Interviewer: The target is a HEAT repeat domain-containing protein from Actinomycetes, possibly only one domain of it, and the binder is a nanobody of 121 residues. Both are numbered sequentially along the chain.

Target sequence: MANLLAWFPEYAPTSIPLLTSFVADEGTPAAAATGLVALGLLGEPSVVPSVRRYLDSPFDELRWASAFALTRLGVTDPGVTDALTAALAHPPARSEEMMFLGGDHLGLAAMALTRTPAATTPRAIDAMLAGLANRTDSEKYYLASELFTLVFPADACEVPRSFGGLSRMQQRVIRFVAEREPSVWPSTAMYALRQWNIPTLHADLRTYVGAGPREQ

Starting nanobody: QVQLQESGGGLVQPGGSLRLSCAASGRTHLLAYMSWFRQAPGKEREFVATAPLLSDTIFYADSVQGRFTVSRDNAKNTVYLQMNSLKPEDTAVYYCAIEQLDDDGELQTYWGQGTQVTVSS

Here is the predicted structure of the unmutated complex.
Amino acid sequence: MANLLAWFPEYAPTSIPLLTSFVADEGTPAAAATGLVALGLLGEPSVVPSVRRYLDSPFDELRWASAFALTRLGVTDPGVTDALTAALAHPPARSEEMMFLGGDHLGLAAMALTRTPAATTPRAIDAMLAGLANRTDSEKYYLASELFTLVFPADACEVPRSFGGLSRMQQRVIRFVAEREPSVWPSTAMYALRQWNIPTLHADLRTYVGAGPREQ
Amino acid sequence: QVQLQESGGGLVQPGGSLRLSCAASGRTHLLAYMSWFRQAPGKEREFVATAPLLSDTIFYADSVQGRFTVSRDNAKNTVYLQMNSLKPEDTAVYYCAIEQLDDDGELQTYWGQGTQVTVSS
């Protein structure tokens, strides 16, 4: 319900008071987080003060959801990036309310983080890699899309032909992926890799990084 | 289920413009990517561009970079491909596609039926 209101910004004068009251009155942090996400997606800057107070919430769900919303509203100060990196490094447990968002909370946090000045810092990259670790394909699918498209941007002027030609950050990300069990990635992540001459079949990826199959 | 319907194809002269639309119905994820593909006669289907729902990350194929633009109307659940400076080599059937997980957590690709674009003098 809250998510659907976010698709109709022309109704913002009606939706904002309803969502603001919902977030303030809701006793379940995961449910209130969906309201914060919706307020950010509506895009009205007037809600910034109402949303910002949740950056200091004792609940992880409200901290990351408020940081997401603030980023959508153009606020990217260090408190916002701290909340997003924390959510990726130490993801909150999945909940029925987060499943209403399609299980996308890691993807939403990554999408927000990639819009901050801190996006390519070692801390931000490490947080996104931590978010990928020990996750099912459904939990990390959208996070992977955001990470790969950040690290392997379209329209690079010069694209290397080998692993050794990648930057240290790029090598770290690709080695991380190659050293883990194969995963299913969205086409956007696959296109980012292919535009950078990076193999997408996992066995070829291991050969590309020089890792080869690991023995148990 | 997600259903996709393309429209806006047609015959246009070289240097002309067309705007394709892809309307989605059914359940779409907030972070799902819609993409445009095309298939010229006798060729394999090829990637053209991304059509993000929320993300502002866009990929264009090199052959269309600077000439094609993707946009979205969230209220209509519709994405657009604005094609400018069209060339005869842009002649193809254009498809939209969406990738997302189904209810079982399996990655699925849903295709539209395609719309014909013909660039000819």

How does the starting design sit?

Designer: Every structure and every verdict on binding here comes from a computer model; none is a measurement. In the modelled pose, all three CDR loops lie against the target's helices and the loops joining them. From CDR1, L31 rests on the target's G107, L108, M111 and Y142. From CDR2, L54 reaches W7, L41 and M111, while F59 covers T149, A154, A192 and Q195. From CDR3, E99 hydrogen-bonds to S187, and L101 and L107 meet S138 and Y141. This design is the first template.

Interviewer: Round one is L31D, in CDR1. The leucine sits among G107, L108, M111 and Y142. How is the variant predicted to bind compared with the template?

Designer: Much more weakly, by the prediction, so the template stays. The model can't place D31 reliably, which leaves no new contacts to read. A likely reason is that a negative charge is a poor match for such a greasy pocket.

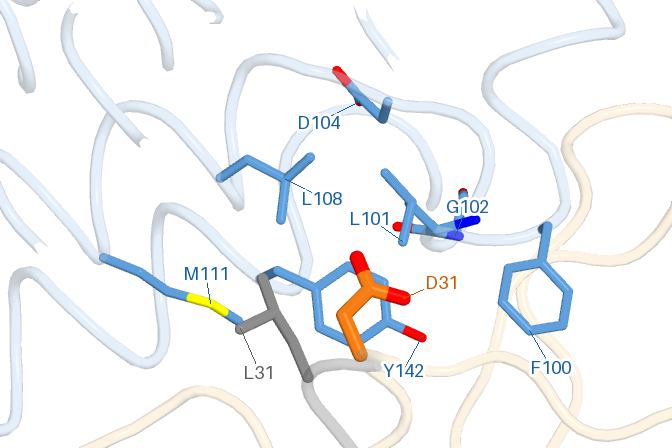
L31D close-up, with the old side chain gray, the new one orange and target residues including L108, M111 and Y142 blue. Each close-up shows one of several predicted models, with close polar atoms joined by dashes; a bond that most other predictions lack is treated as absent in the text.

Interviewer: The next round pairs L30I in CDR1 with L54P in CDR2. L30 touches the target's W7; L54 touches W7, L41 and M111. Is the pair a predicted gain in affinity?

Designer: No, predicted affinity falls sharply, and the template is unchanged. Neither new side chain is placed with confidence. Proline is shorter and stiffer than leucine, which may cost contact at 54, but the two replacements came together and can't be judged apart.

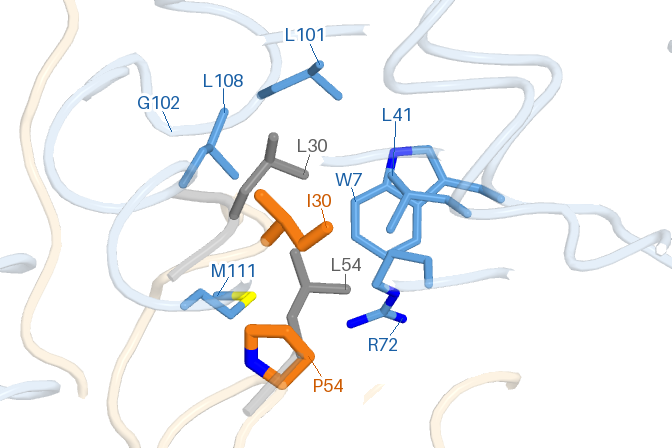
L30I and L54P close-up, with target residues W7, L41 and M111 among those drawn.

Interviewer: Now T57Y, in CDR2. The threonine packs against T149 on a target helix. Does the model make this a better or a worse binder?

Designer: A worse one, as predicted, so the template holds. Y57 does find partners: it lies on R115 and hydrogen-bonds to T149 and to the backbone of L150. Perhaps the bulky ring is hard to accommodate where a small residue sat, though the contacts alone don't show the cost.

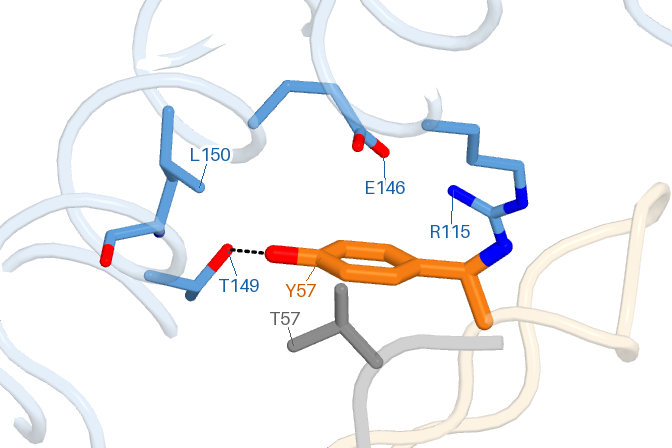
T57Y close-up, with target residues R115, E146, T149 and L150.

Interviewer: T50F is next, also in CDR2. T50 only grazes the target's T188. How should the variant bind relative to the template?

Designer: About equally well, according to the prediction, and the template is kept. F50 now covers S187, T188 and Y191, and Y33 gains a hydrogen bond to Y141. Why that extra contact brings no expected benefit isn't clear from the pose.

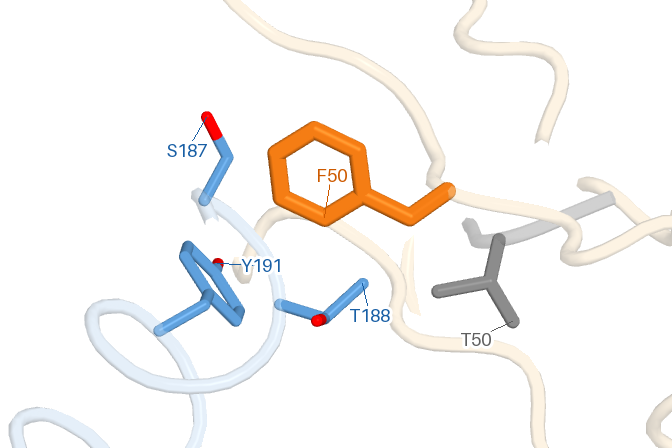
T50F close-up, with target residues S187, T188 and Y191.

Interviewer: Then a double replacement in CDR2, L54G with S55M. L54 holds W7, L41 and M111, while S55 lightly brushes M111, R115 and E146. Is affinity predicted to improve?

Designer: No, it is predicted to drop heavily. The template stays, and neither new residue has a dependable position. Glycine has no side chain to fill the space leucine occupied, a plausible cause, but S55M may share the blame.

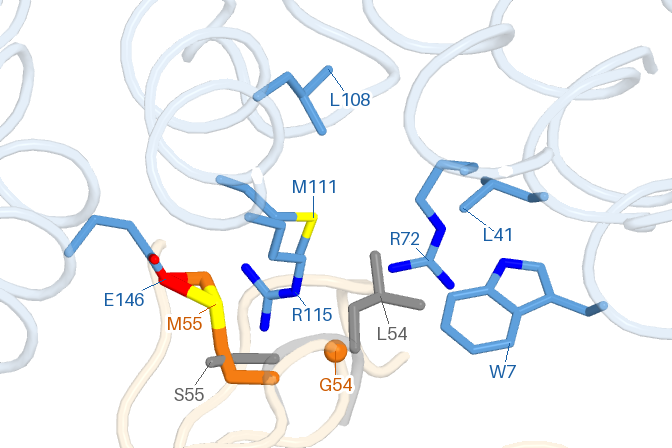
L54G and S55M close-up, with target residues L41, M111, R115 and E146 among those drawn.

Interviewer: Back to position 50 with T50L, replacing the threonine that just grazes T188. Better or worse, by the model?

Designer: Worse, the model says, so the template remains. L50 does pack against T188, but F59 loses its contact with A154. Trading a polar side chain for a greasy one beside T188 may bring little, and the disturbed neighbour may add to the cost.

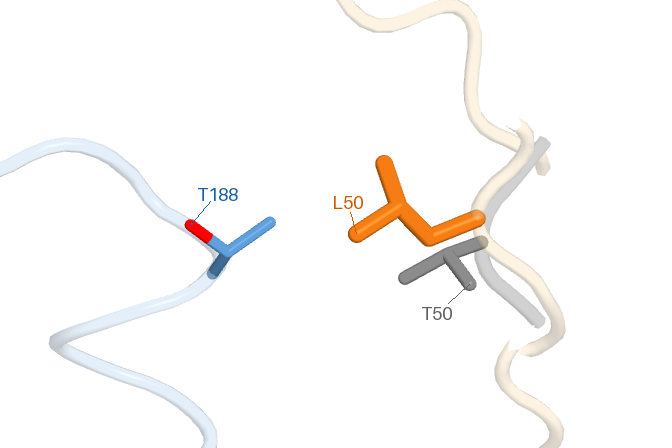
T50L close-up, with target residue T188.

Interviewer: S55T adds a single methyl group in CDR2. The serine has only light contact with M111, R115 and E146. How does the variant compare with the template?

Designer: It is predicted to bind more weakly, and the template carries on. Locally it looks appealing: T55 packs against M111 and R115 and hydrogen-bonds to R115. Elsewhere, T57 comes off T149 and F59 comes off A192. The added bulk may gain one contact at its neighbours' expense.

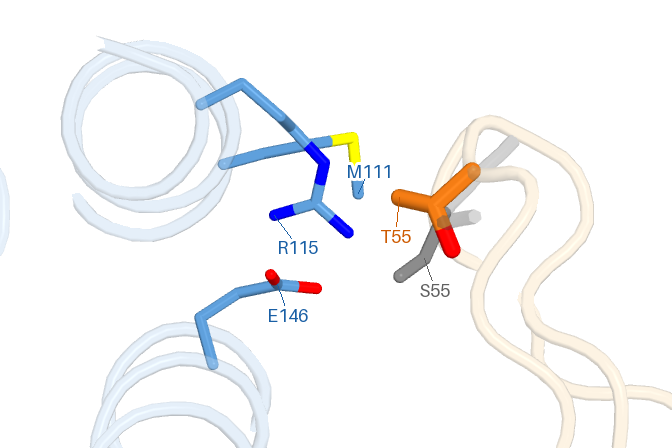
S55T close-up, with target residues M111, R115 and E146.

Interviewer: L31I returns to CDR1, where the leucine meets G107, L108, M111 and Y142. Is it a predicted gain of affinity?

Designer: No, affinity is predicted to fall, and the template stands. I31 keeps L108, M111 and Y142 but swaps G107 for G103, and T57 again loses T149. Both residues are greasy, so side-chain shape is a likelier cause than polarity.

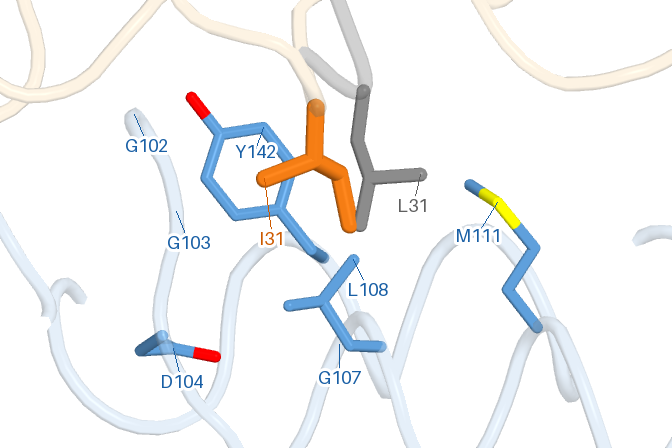
L31I close-up, with target residues G103, G107, L108, M111 and Y142 among those drawn.

Interviewer: F59E puts an acid in CDR2, where the phenylalanine covers T149, A154, A192 and Q195. Does that make a better or a worse binder in the model?

Designer: A far worse one, by prediction. The template is retained, and E59 has no trustworthy placement. Losing a broad aromatic ring and burying a charge in its place would plausibly hurt.

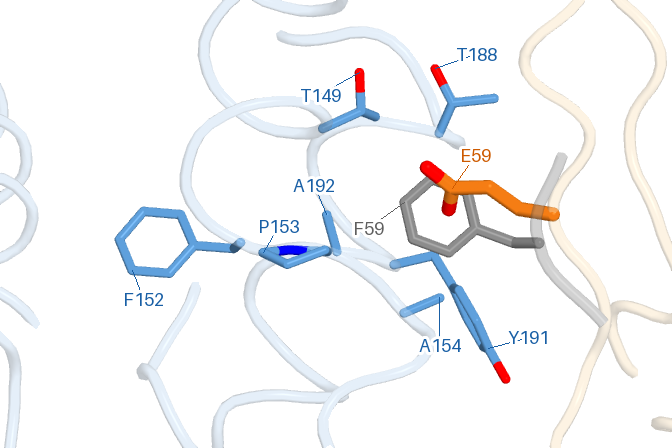
F59E close-up, with target residues T149, A154, Y191 and A192 among those drawn.

Interviewer: P52K, again in CDR2. The proline makes no lasting contact with the target. How is the lysine predicted to bind against the template?

Designer: More tightly, so P52K goes into the template. K52 forms a salt bridge with E146, hydrogen-bonds to T149 and to the backbone of S145, and packs along S145, E146, T149 and T188. The opposite charges of lysine and glutamate offer a natural explanation.

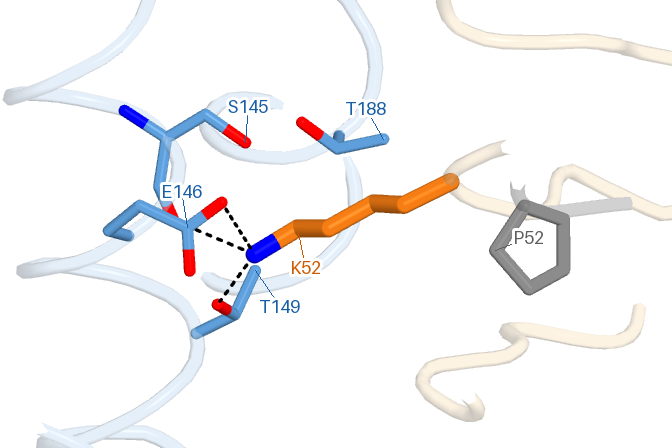
P52K close-up, with target residues S145, E146, T149 and T188.

Interviewer: With K52 in place, L54Y. In this template L54 packs on L41 and M111, and its backbone hydrogen-bonds to R72. Is affinity predicted to rise?

Designer: No, it is predicted to decline, so the template keeps L54. Y54 holds the backbone bond to R72 but loses the packing on L41 and M111, and K52 comes away from S145. The lost greasy contact is the probable reason.

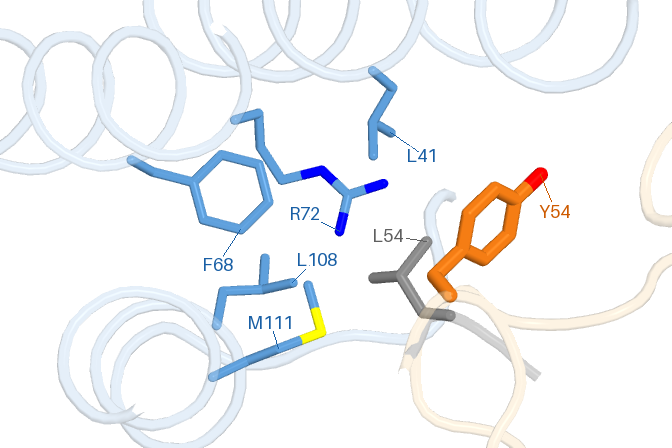
L54Y close-up, with target residues L41, R72, L108 and M111 among those drawn.

Interviewer: In CDR3, L107P. The leucine rests on the target's Y141. Better or worse, as computed?

Designer: Better, as computed, and P107 joins K52 in the template. The proline still rests on Y141. Around it, H29 reaches Y142, L30 reaches L108, and Y33 gives up Y141, Y142 and S145 for a bond to the backbone of S187. Proline's stiffness might steady the loop, but the contacts don't settle it.

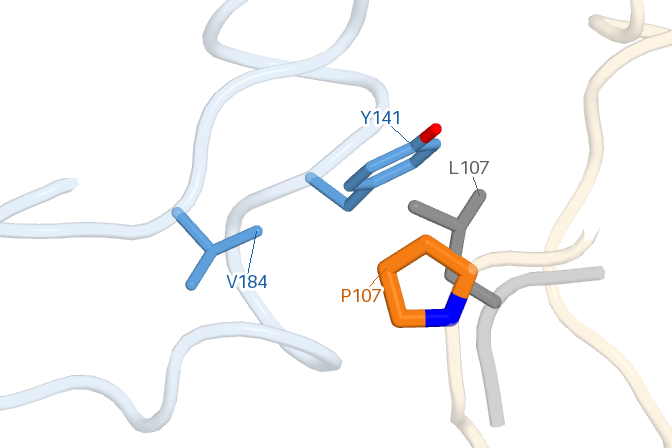
L107P close-up, with target residues Y141 and V184.

Interviewer: L101F, also in CDR3. L101 packs on S138, Y141 and Y142, with a backbone hydrogen bond to Y142. How does the variant compare?

Designer: Its predicted binding is weaker, and the template is unaltered. F101 keeps all three packing partners but not the backbone bond. H29 also leaves Y142 and L30 leaves L108, while Y33 picks up Y142 and S145. The larger ring may be crowding a spot that leucine fills well.

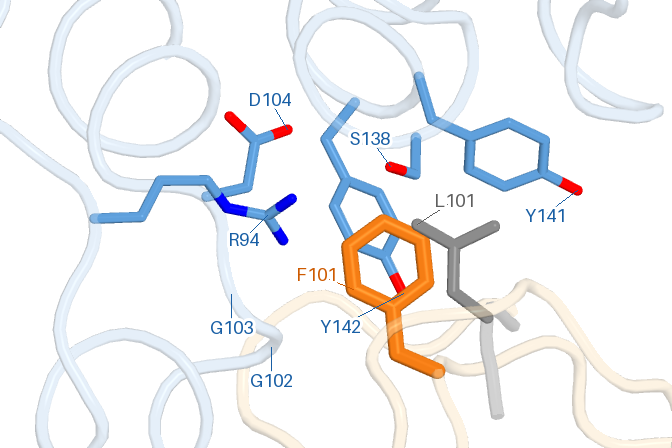
L101F close-up, with target residues S138, Y141 and Y142 among those drawn.

Interviewer: Position 31 again, now L31M. The leucine still touches G107, L108, M111 and Y142. Is it a predicted gain?

Designer: Neither gain nor loss: predicted affinity is about the same, and the template keeps leucine. M31 retains G107, L108 and Y142, drops M111, and adds a backbone-to-backbone hydrogen bond with G102. Methionine is also greasy and similar in size, which probably lets it stand in.

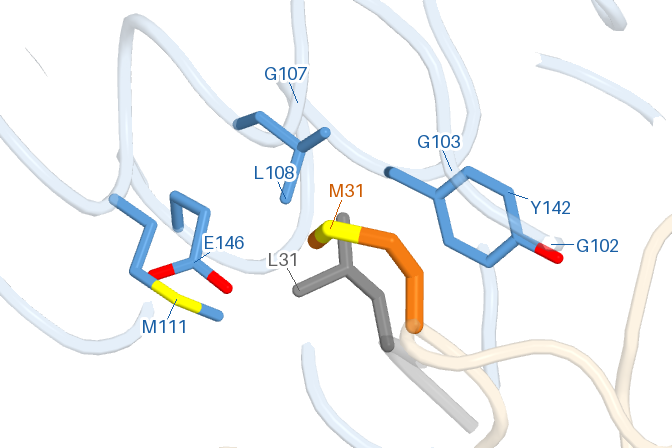
L31M close-up, with target residues G102, G107, L108, M111 and Y142 among those drawn.

Interviewer: L31K comes with A32I, both in CDR1. L31's contacts are as before; A32 barely meets Y142. Does the model see a better or a worse binder?

Designer: A much worse one, it predicts, so the template stays put. K31 gains a salt bridge with E146 and still packs on L108, M111 and Y142, while I32 finds no lasting contact. L30 loses its hold on G102 and L108. A charge among greasy residues may cost more than the salt bridge returns, though A32I could contribute.

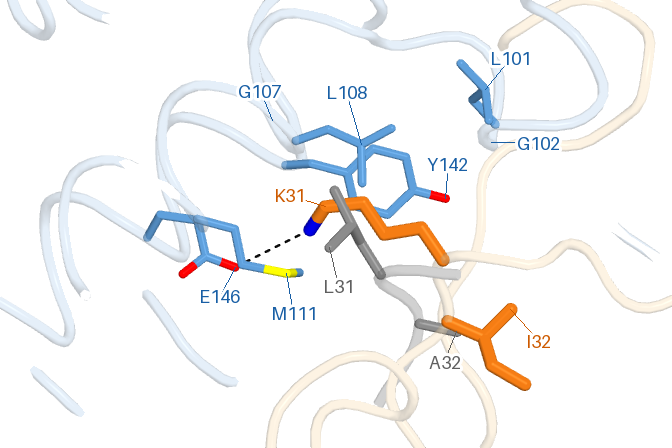
L31K and A32I close-up, with target residues L108, M111, Y142 and E146 among those drawn.

Interviewer: Y33V in CDR1 is paired with G105R in CDR3. Y33 packs on P186, S187 and T188 and hydrogen-bonds to the backbone of S187; G105 scarcely meets S138. How should the pair bind relative to the template?

Designer: More tightly, the model predicts, and both replacements enter the template. V33 keeps only T188. R105 forms a salt bridge with D104, hydrogen-bonds to the backbone of G102 and S138, and packs on S138. H29 now hydrogen-bonds to D104. Arginine's charge suits that aspartate, a likely source of the gain, but the pair was never split.

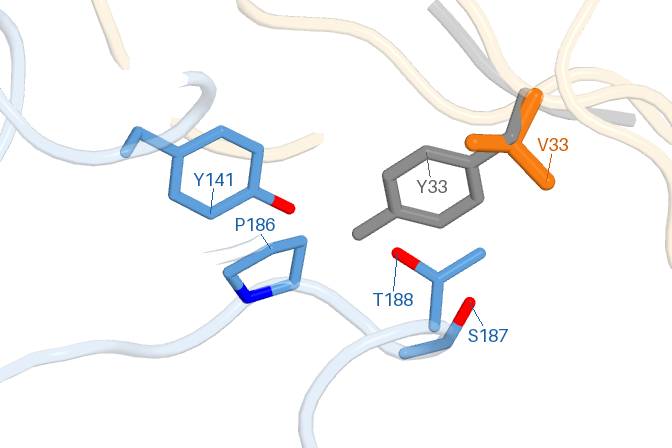
Y33V close-up, with target residues Y141, P186, S187 and T188.

Interviewer: So which design ends up on top?

Designer: The one carrying P52K, L107P, Y33V and G105R. It is predicted to bind far better than the starting nanobody.

Final nanobody: QVQLQESGGGLVQPGGSLRLSCAASGRTHLLAVMSWFRQAPGKEREFVATAKLLSDTIFYADSVQGRFTVSRDNAKNTVYLQMNSLKPEDTAVYYCAIEQLDDDREPQTYWGQGTQVTVSS

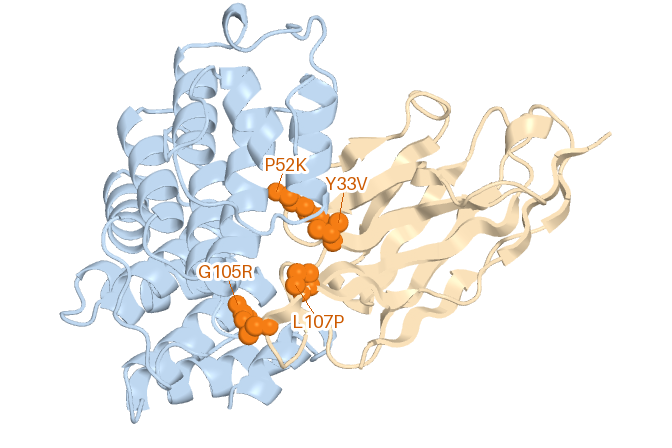
The whole final complex, target pale blue and nanobody pale orange, with the side chains that differ from the start as orange spheres.

Interviewer: What does this target want from a binder?

Designer: The predictions favor greasy side chains over the patch formed by L41, L108, M111 and Y142. At 31, leucine or methionine serves; isoleucine is weaker, aspartate far weaker, and lysine fared badly alongside A32I. At 54, leucine beats tyrosine, and glycine and proline each fell far behind, though only in pairs. F59 should stay aromatic rather than become acidic.

Around that patch, they favor positive charge facing the target's acids: K52 toward E146, and probably R105 toward D104, with the doubt that Y33V came along. In CDR3, leucine is preferred to phenylalanine at 101, and proline to leucine at 107. E99 keeps its bonds to S187 throughout the final interface, but no replacement tested it.

What to avoid is a charge inside the greasy patch, or added bulk where a small residue already fits. T57Y and S55T both gained contacts and still ranked lower. At 50, phenylalanine merely matched threonine and leucine did worse. More contact is not, by itself, a better predicted binder.